The helicase C-terminal domain of human DDX43 poses a mixed chemical problem. Its site offers a hydrophobic helical patch bordered by acidic and basic side chains, so a binder must cover the patch while accommodating both kinds of charge.

Target sequence: SVKQNIIVTTEEEKWSHMQTFLQSMSSTDKVIVFVSRKAVADHLSSDLILGNISVESLHGDREQRDREKALENFKTGKVRILIATDLASRGLDVHDVTHVYNFDFPRNIEEYVHRIGRTGRAGRTGVSITTLTRNDWRVASELINILERANQSIPEELVSMA

Starting minibinder: MPKPTSKEFDKAWDGLWIFFAKARKKGIKVSPKMKELFEELAALLLQNADKFEPTGPSVSEDDVTDEFTEEDLELMSEENFEKLIKLFR

Here is the predicted structure of the unmutated complex.
Amino acid sequence: SVKQNIIVTTEEEKWSHMQTFLQSMSSTDKVIVFVSRKAVADHLSSDLILGNISVESLHGDREQRDREKALENFKTGKVRILIATDLASRGLDVHDVTHVYNFDFPRNIEEYVHRIGRTGRAGRTGVSITTLTRNDWRVASELINILERANQSIPEELVSMA
Amino acid sequence: MPKPTSKEFDKAWDGLWIFFAKARKKGIKVSPKMKELFEELAALLLQNADKFEPTGPSVSEDDVTDEFTEEDLELMSEENFEKLIKLFR
């Protein structure tokens, strides 16, 4: 099963929420952080590196050799945090992810489901963490439906957005 | 009924996404009934994910054409969604 944690917040607070999670990771946690744009991926990666947190990033402008190295580091566990845009993350063959962190909500509910469904396999419990802002109101009803059907907690703030 | 295999799970998982990706590329609106079936099947797959081994890489959008094949239409019909829901329930 995949546990779905939803946090309704502001754009300014998204970074703080992510830092709190990343600082709480155990040594066995492996996380993919999804962002909407490569500029965001670069900024988050730089800020994490300045904070002495090892991270790899994937976006469409990276050379294939650099992409393969980043994936190898992530697959072997040398680096336990991978920041990726939706496009750069597709086709990933990494199956031991413990957490999917949606820093930005995906463009549609189908991509939300697709992002989180590759964690929690083979006897493992997967966790998804998603930050939303009021600008994401259009997906609130669909997200609530998924959460309800999967017996997940639904924050009141998400209900008020629908 | 026989229990679903990991390959069947991943096929259903990727098929959910592939159908909607193709519909978006073609500008096709999905009926409210198909949306409801999507939500039900997605929730079941998420609830049952720990029972299945991954069988390969995630499907890439670059590998998905924007044309519907006869197989696509049959696999992603209301009838097939209802069949998959029963299989994973």

All structures here are predicted, and each outcome comes from comparing computed interfaces, not from measurement. Mutations are made in the 89-residue binder, always on the incumbent, the best design so far. Residues numbered 90 or above are the target's, and lower numbers are the binder's unless marked otherwise.

Problem: What does G56E/P57Y do in the binder's loop?

Solution: Predicted affinity is lower, and the start remains the incumbent. Gly56's backbone hydrogen bond to Arg118 is lost, and Glu56 sits near the like-charged Asp93. Tyr57 keeps proline's contact with Gly91, adding a backbone hydrogen bond, but leaves Asp93. Repulsion may contribute, though neither mutation is isolated.

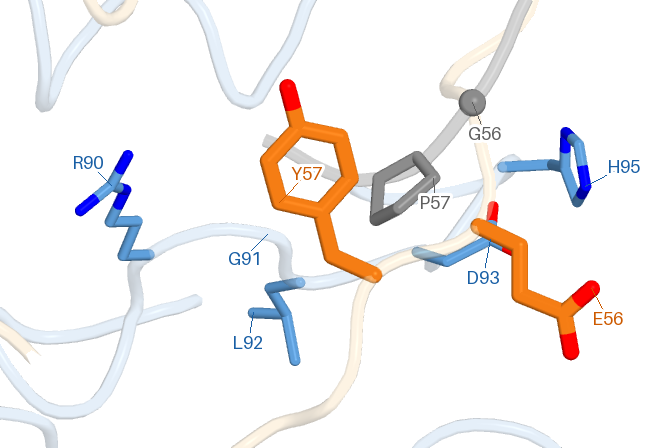
G56E/P57Y near target Gly91 and Asp93, with old side chains gray, new ones orange and target residues blue. Throughout, dashed lines are the polar contacts of just the one model drawn; the text follows the consensus of the predictions, so the two can differ.

Problem: How does E61F, farther along the loop, compare?

Solution: Predicted binding is essentially unchanged, so Glu61 stays. Glutamate only grazes Arg107, whereas phenylalanine rests against Arg90. Aromatic rings can pair well with arginine, but this contact brings no evident gain.

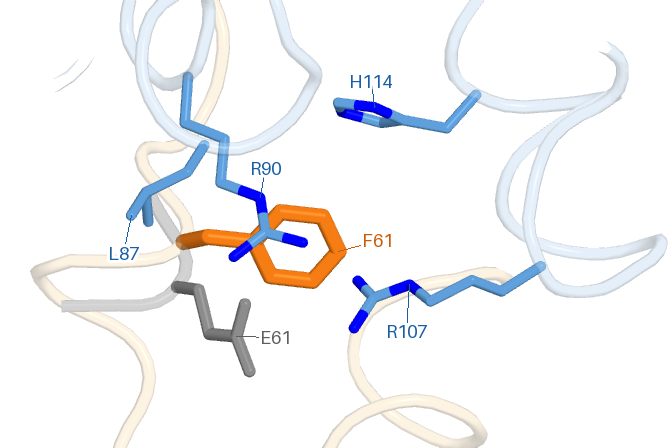
E61F with target Arg90 and Arg107.

Problem: What follows from W17V/P57K, in helix 1 and the loop?

Solution: The pair underperforms in silico and is dropped. Trp17 lies against Glu110 and His114, while the much smaller valine reaches only His114. Lys57 retains Gly91 but loses Asp93. Valine may be too short here, and it also favors helices less than many side chains, but the two mutations' effects are mixed.

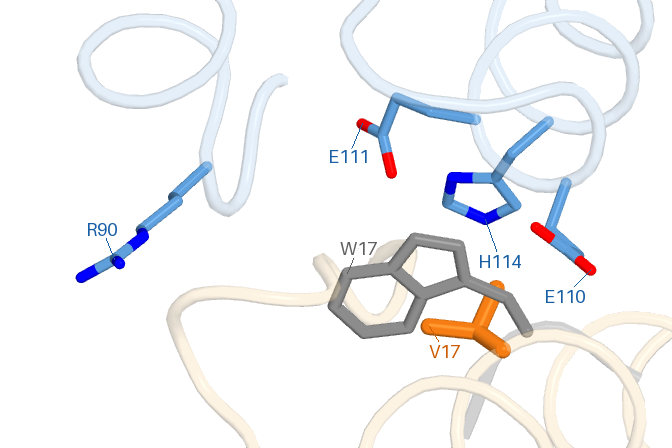
W17V with target Glu110, Glu111 and His114.

Problem: How does the loop respond to S60L?

Solution: Predicted binding is slightly reduced, and serine is retained. Ser60 contacts Arg90, whereas leucine shifts to target Leu87, Ala88 and Ser89. Asp62 now approaches target Asp86, and both Trp13 and Phe38 lose Val113, costs that may outweigh the new packing.

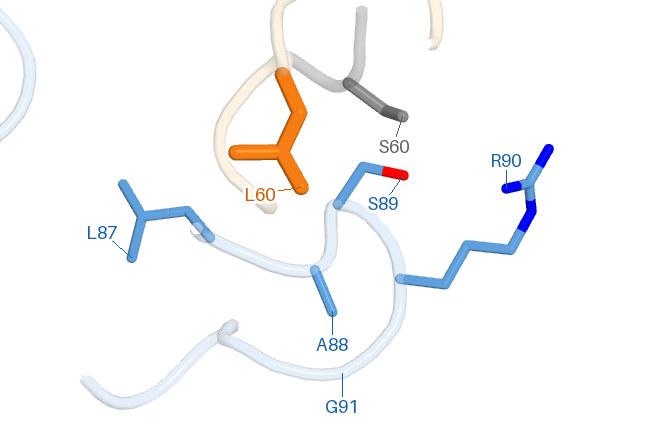
S60L beside target Leu87, Ala88, Ser89 and Arg90.

Problem: What is the effect of R24H/P57R?

Solution: This variant is predicted to destabilize the complex and is set aside. In helix 1, His24 preserves arginine's packing against Asn108 but replaces its salt bridge to Glu110 with a hydrogen bond. Arg57 merely brushes Asp93, giving up proline's packing. Mostly neutral histidine is plausibly a poorer partner for glutamate, although either mutation could be responsible.

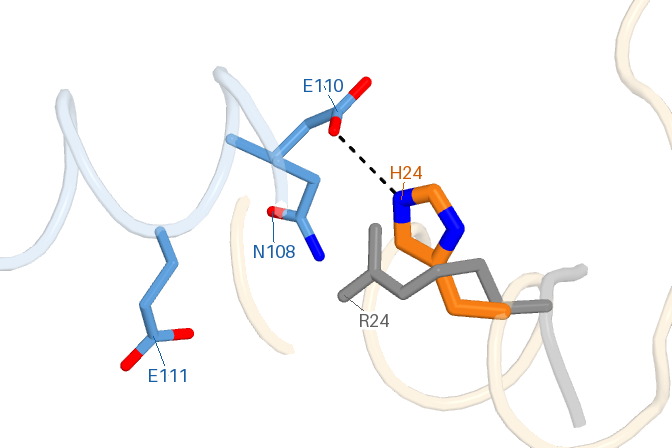
R24H with target Asn108 and Glu110.

Problem: How does W13L fare in helix 1?

Solution: Predicted affinity is higher, making this the new incumbent. Tryptophan covers Val113, His114 and Gly117, while leucine covers His114, Gly117 and Arg118. Ser58 also settles against Arg118, though it loses backbone hydrogen bonds to Gly91 and Leu92. A compact aliphatic side chain seems to fit this target helix better than a broad ring.

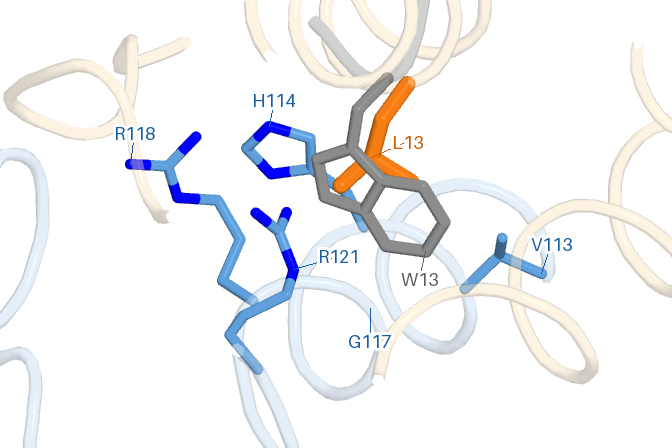
W13L against target Val113, His114, Gly117 and Arg118.

Problem: With Leu13 in place, what does V59I do in the loop?

Solution: It is predicted to be tolerated, without benefit, and is not kept. Both side chains only skim His114, so the extra carbon apparently finds little to bury.

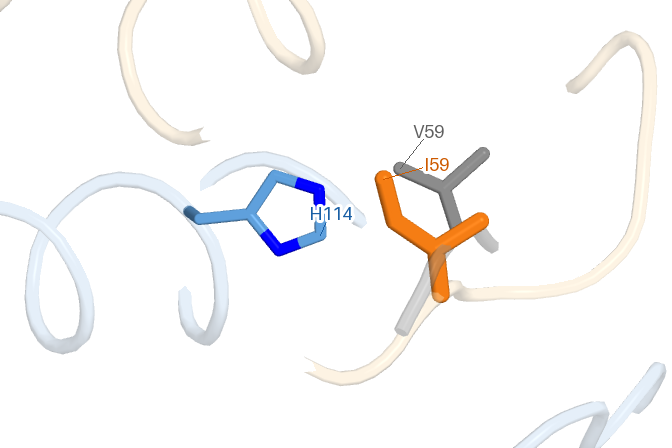
V59I near target His114.

Problem: What about a charge at that position, V59K?

Solution: Predicted affinity is about the same, and Val59 stays. Lysine makes the same glancing contact with His114, suggesting that this side chain contributes little to the interface.

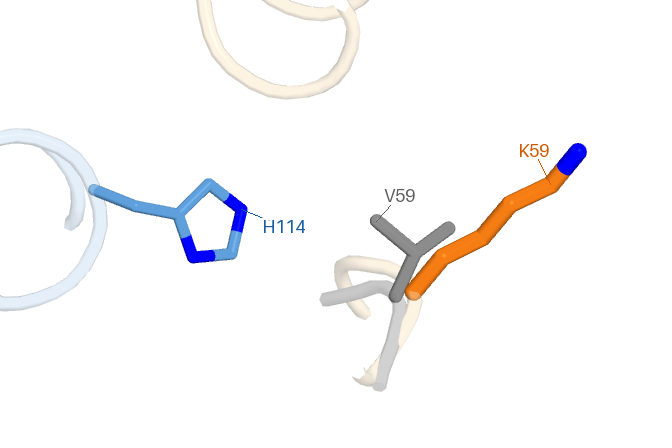
V59K near target His114.

Problem: What happens with P57W alone?

Solution: The mutation is predicted to be damaging and is discarded. In this incumbent, proline rests on Asp93. Tryptophan instead reaches target Ile32, Leu87, Ala88, Leu92 and Arg118 and adds hydrogen bonds to the target backbone. Meanwhile Ser58 leaves Arg118, and Glu40 loses its salt bridge to Arg149. The richer local contacts do not explain the result, though fitting the ring might strain the loop.

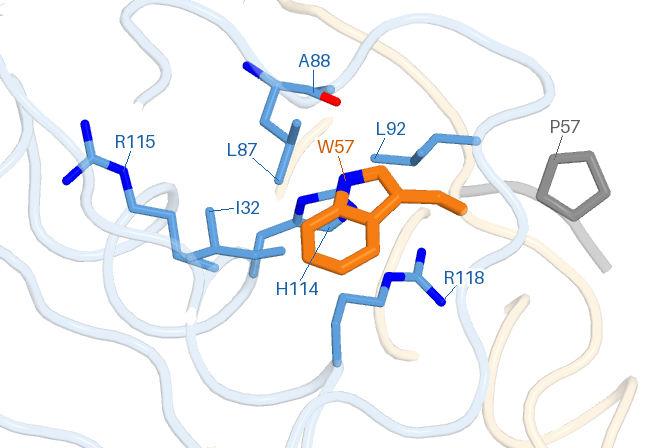
P57W among target Ile32, Leu87, Ala88, Leu92 and Arg118.

Problem: How does the loop pair P57K/V59I compare?

Solution: It roughly matches the incumbent in silico and is not adopted. Lys57 exchanges proline's Asp93 contact for Gly91 and a backbone hydrogen bond to Arg118, while position 59 still hardly meets His114. Since V59I alone is neutral, lysine appears tolerated too.

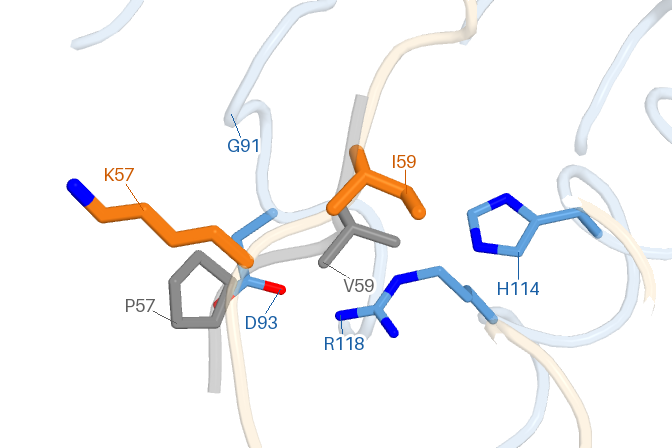
P57K/V59I with target Gly91, Asp93, His114 and Arg118.

Problem: What comes of R24D/A49M, in helices 1 and 2?

Solution: Predicted binding is greatly reduced, and the incumbent stands. Asp24 loses both the Asn108 packing and the Glu110 salt bridge. Ala49 lies lightly against target Val2, Gly117 and the stretch from Thr119 to Ala122, whereas methionine presses on Gly117 and Arg121 and forms a backbone hydrogen bond with Ala122. Leu13 also loses His114 and Arg118. Charge reversal and crowding are both plausible causes, which this variant cannot separate.

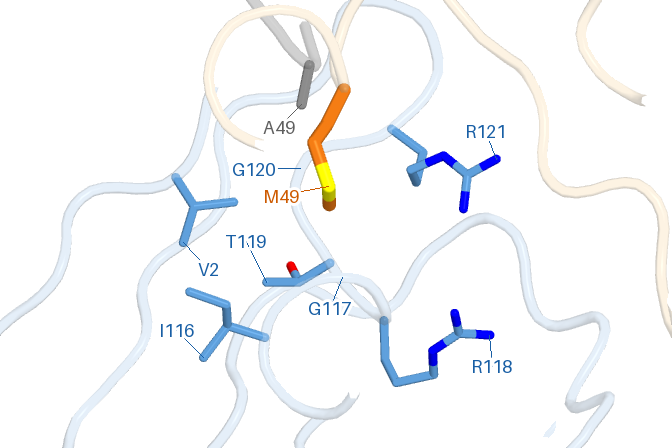
A49M with target Val2, Gly117 and Arg121.

Problem: Where does L16I/P57K rank?

Solution: It slightly outperforms the incumbent in silico, and both mutations are carried forward. Neither leucine nor isoleucine at helix 1 position 16 holds a lasting target contact, and Lys57 trades proline's Asp93 packing for a faint touch on Arg118. Glu53 gains a backbone hydrogen bond to Arg121 as Gly56 loses one to Arg118. These contacts leave the small gain unexplained.

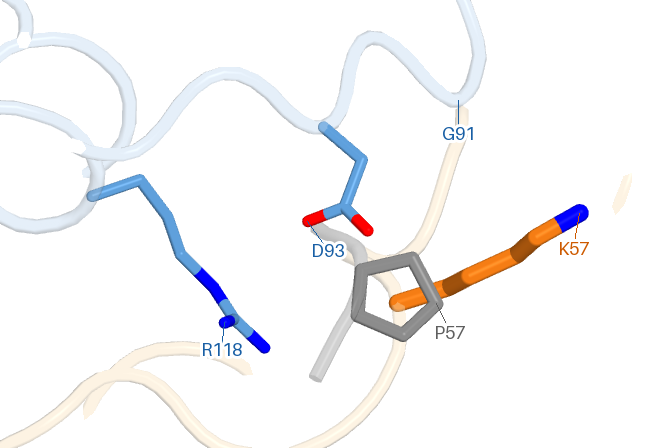
P57K with target Gly91, Asp93 and Arg118.

Problem: What does E53P do to this new incumbent?

Solution: Predicted binding is about level, so Glu53 remains. Proline keeps the loop's backbone hydrogen bond to Arg121 but drops the packing against Ala122, suggesting that the glutamate side chain is dispensable.

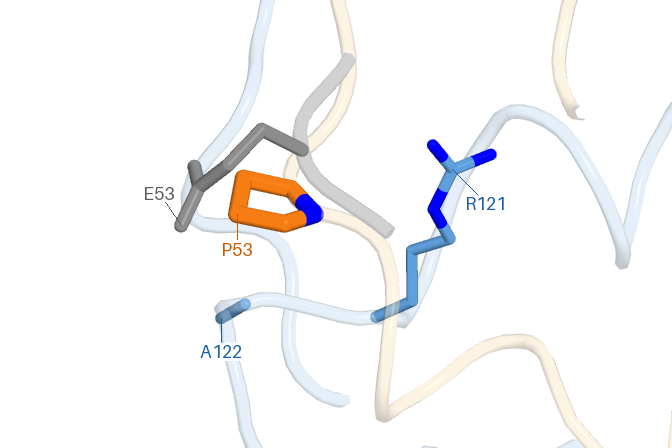
E53P beside target Arg121 and Ala122.

Problem: How does helix 1 respond to W17L?

Solution: The mutation is predicted to stabilize the complex and joins the incumbent. Tryptophan contacts Glu110 and His114 and hydrogen-bonds to Glu111, while leucine nestles against Glu111 and His114. Ile16 now reaches Glu110, and Phe38 meets Val113. Leucine may let its neighbors settle closer while offering reach that valine lacks, though valine was tested alongside P57K on a different incumbent.

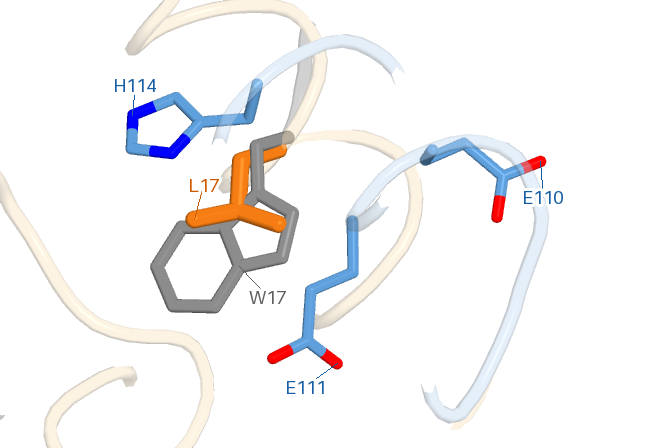
W17L with target Glu110, Glu111 and His114.

Problem: What results from D14Q/P54S, in helix 1 and the loop?

Solution: Predicted affinity is essentially unchanged, and neither mutation is kept. Asp14 hydrogen-bonds to His114 and forms a salt bridge with Arg118, whereas glutamine scarcely reaches His114. Ser54 keeps proline's His95 packing, adding a hydrogen bond there and contact with Arg121. Losses and gains may cancel, or both may be small.

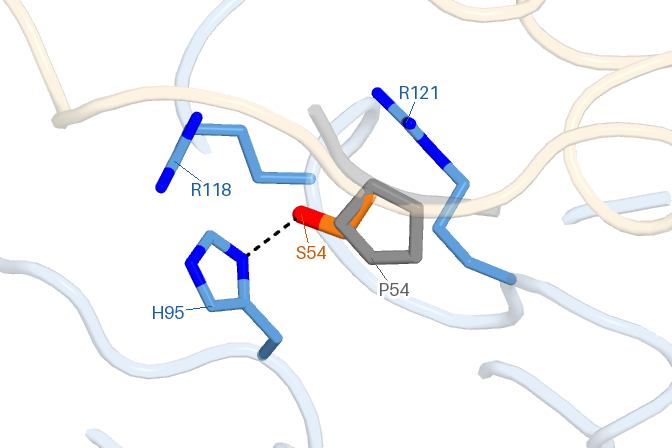
P54S with target His95 and Arg121.

The best design overall is W13L/L16I/W17L/P57K, whose modelled interface is confident and whose predicted binding is greatly improved over the start.

Final sequence: MPKPTSKEFDKALDGILIFFAKARKKGIKVSPKMKELFEELAALLLQNADKFEPTGKSVSEDDVTDEFTEEDLELMSEENFEKLIKLFR

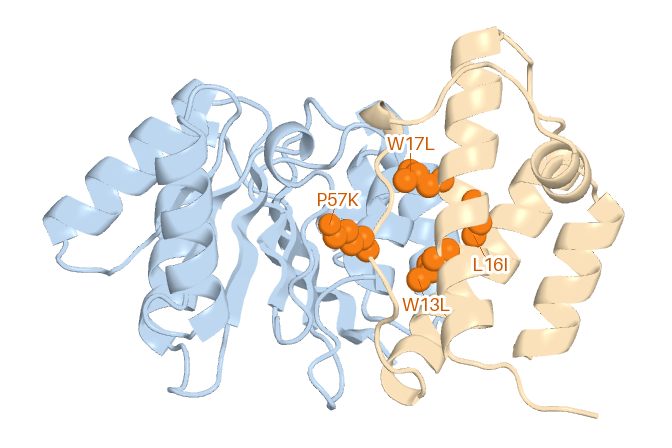
The final complex, with the target pale blue, the binder pale orange and the side chains of W13L/L16I/W17L/P57K as orange spheres.

For this target, the predictions favor leucine over tryptophan at binder positions 13 and 17, both against target His114. Each preference is supported by a single mutation, while Ile16 and Lys57 earn their slight advantage only as a pair. In helix 2, Phe38, Ala42 and Leu46 cover the hydrophobic patch of target Ile109, Val113, Ile116 and Ile146, although no variant tests them.

Around that core, the models pair opposite charges: binder Arg24 with target Glu110, and binder Asp10 with target Arg118 and Arg121. Keeping Arg24 and a small residue at 49 looks prudent, on evidence from double mutations only. Loop positions 53, 59 and 61 tolerate the replacements tried. The predictions disfavor tryptophan at 57 and, slightly, leucine at 60, and less certainly valine at 17 or an acid at 56 near target Asp93.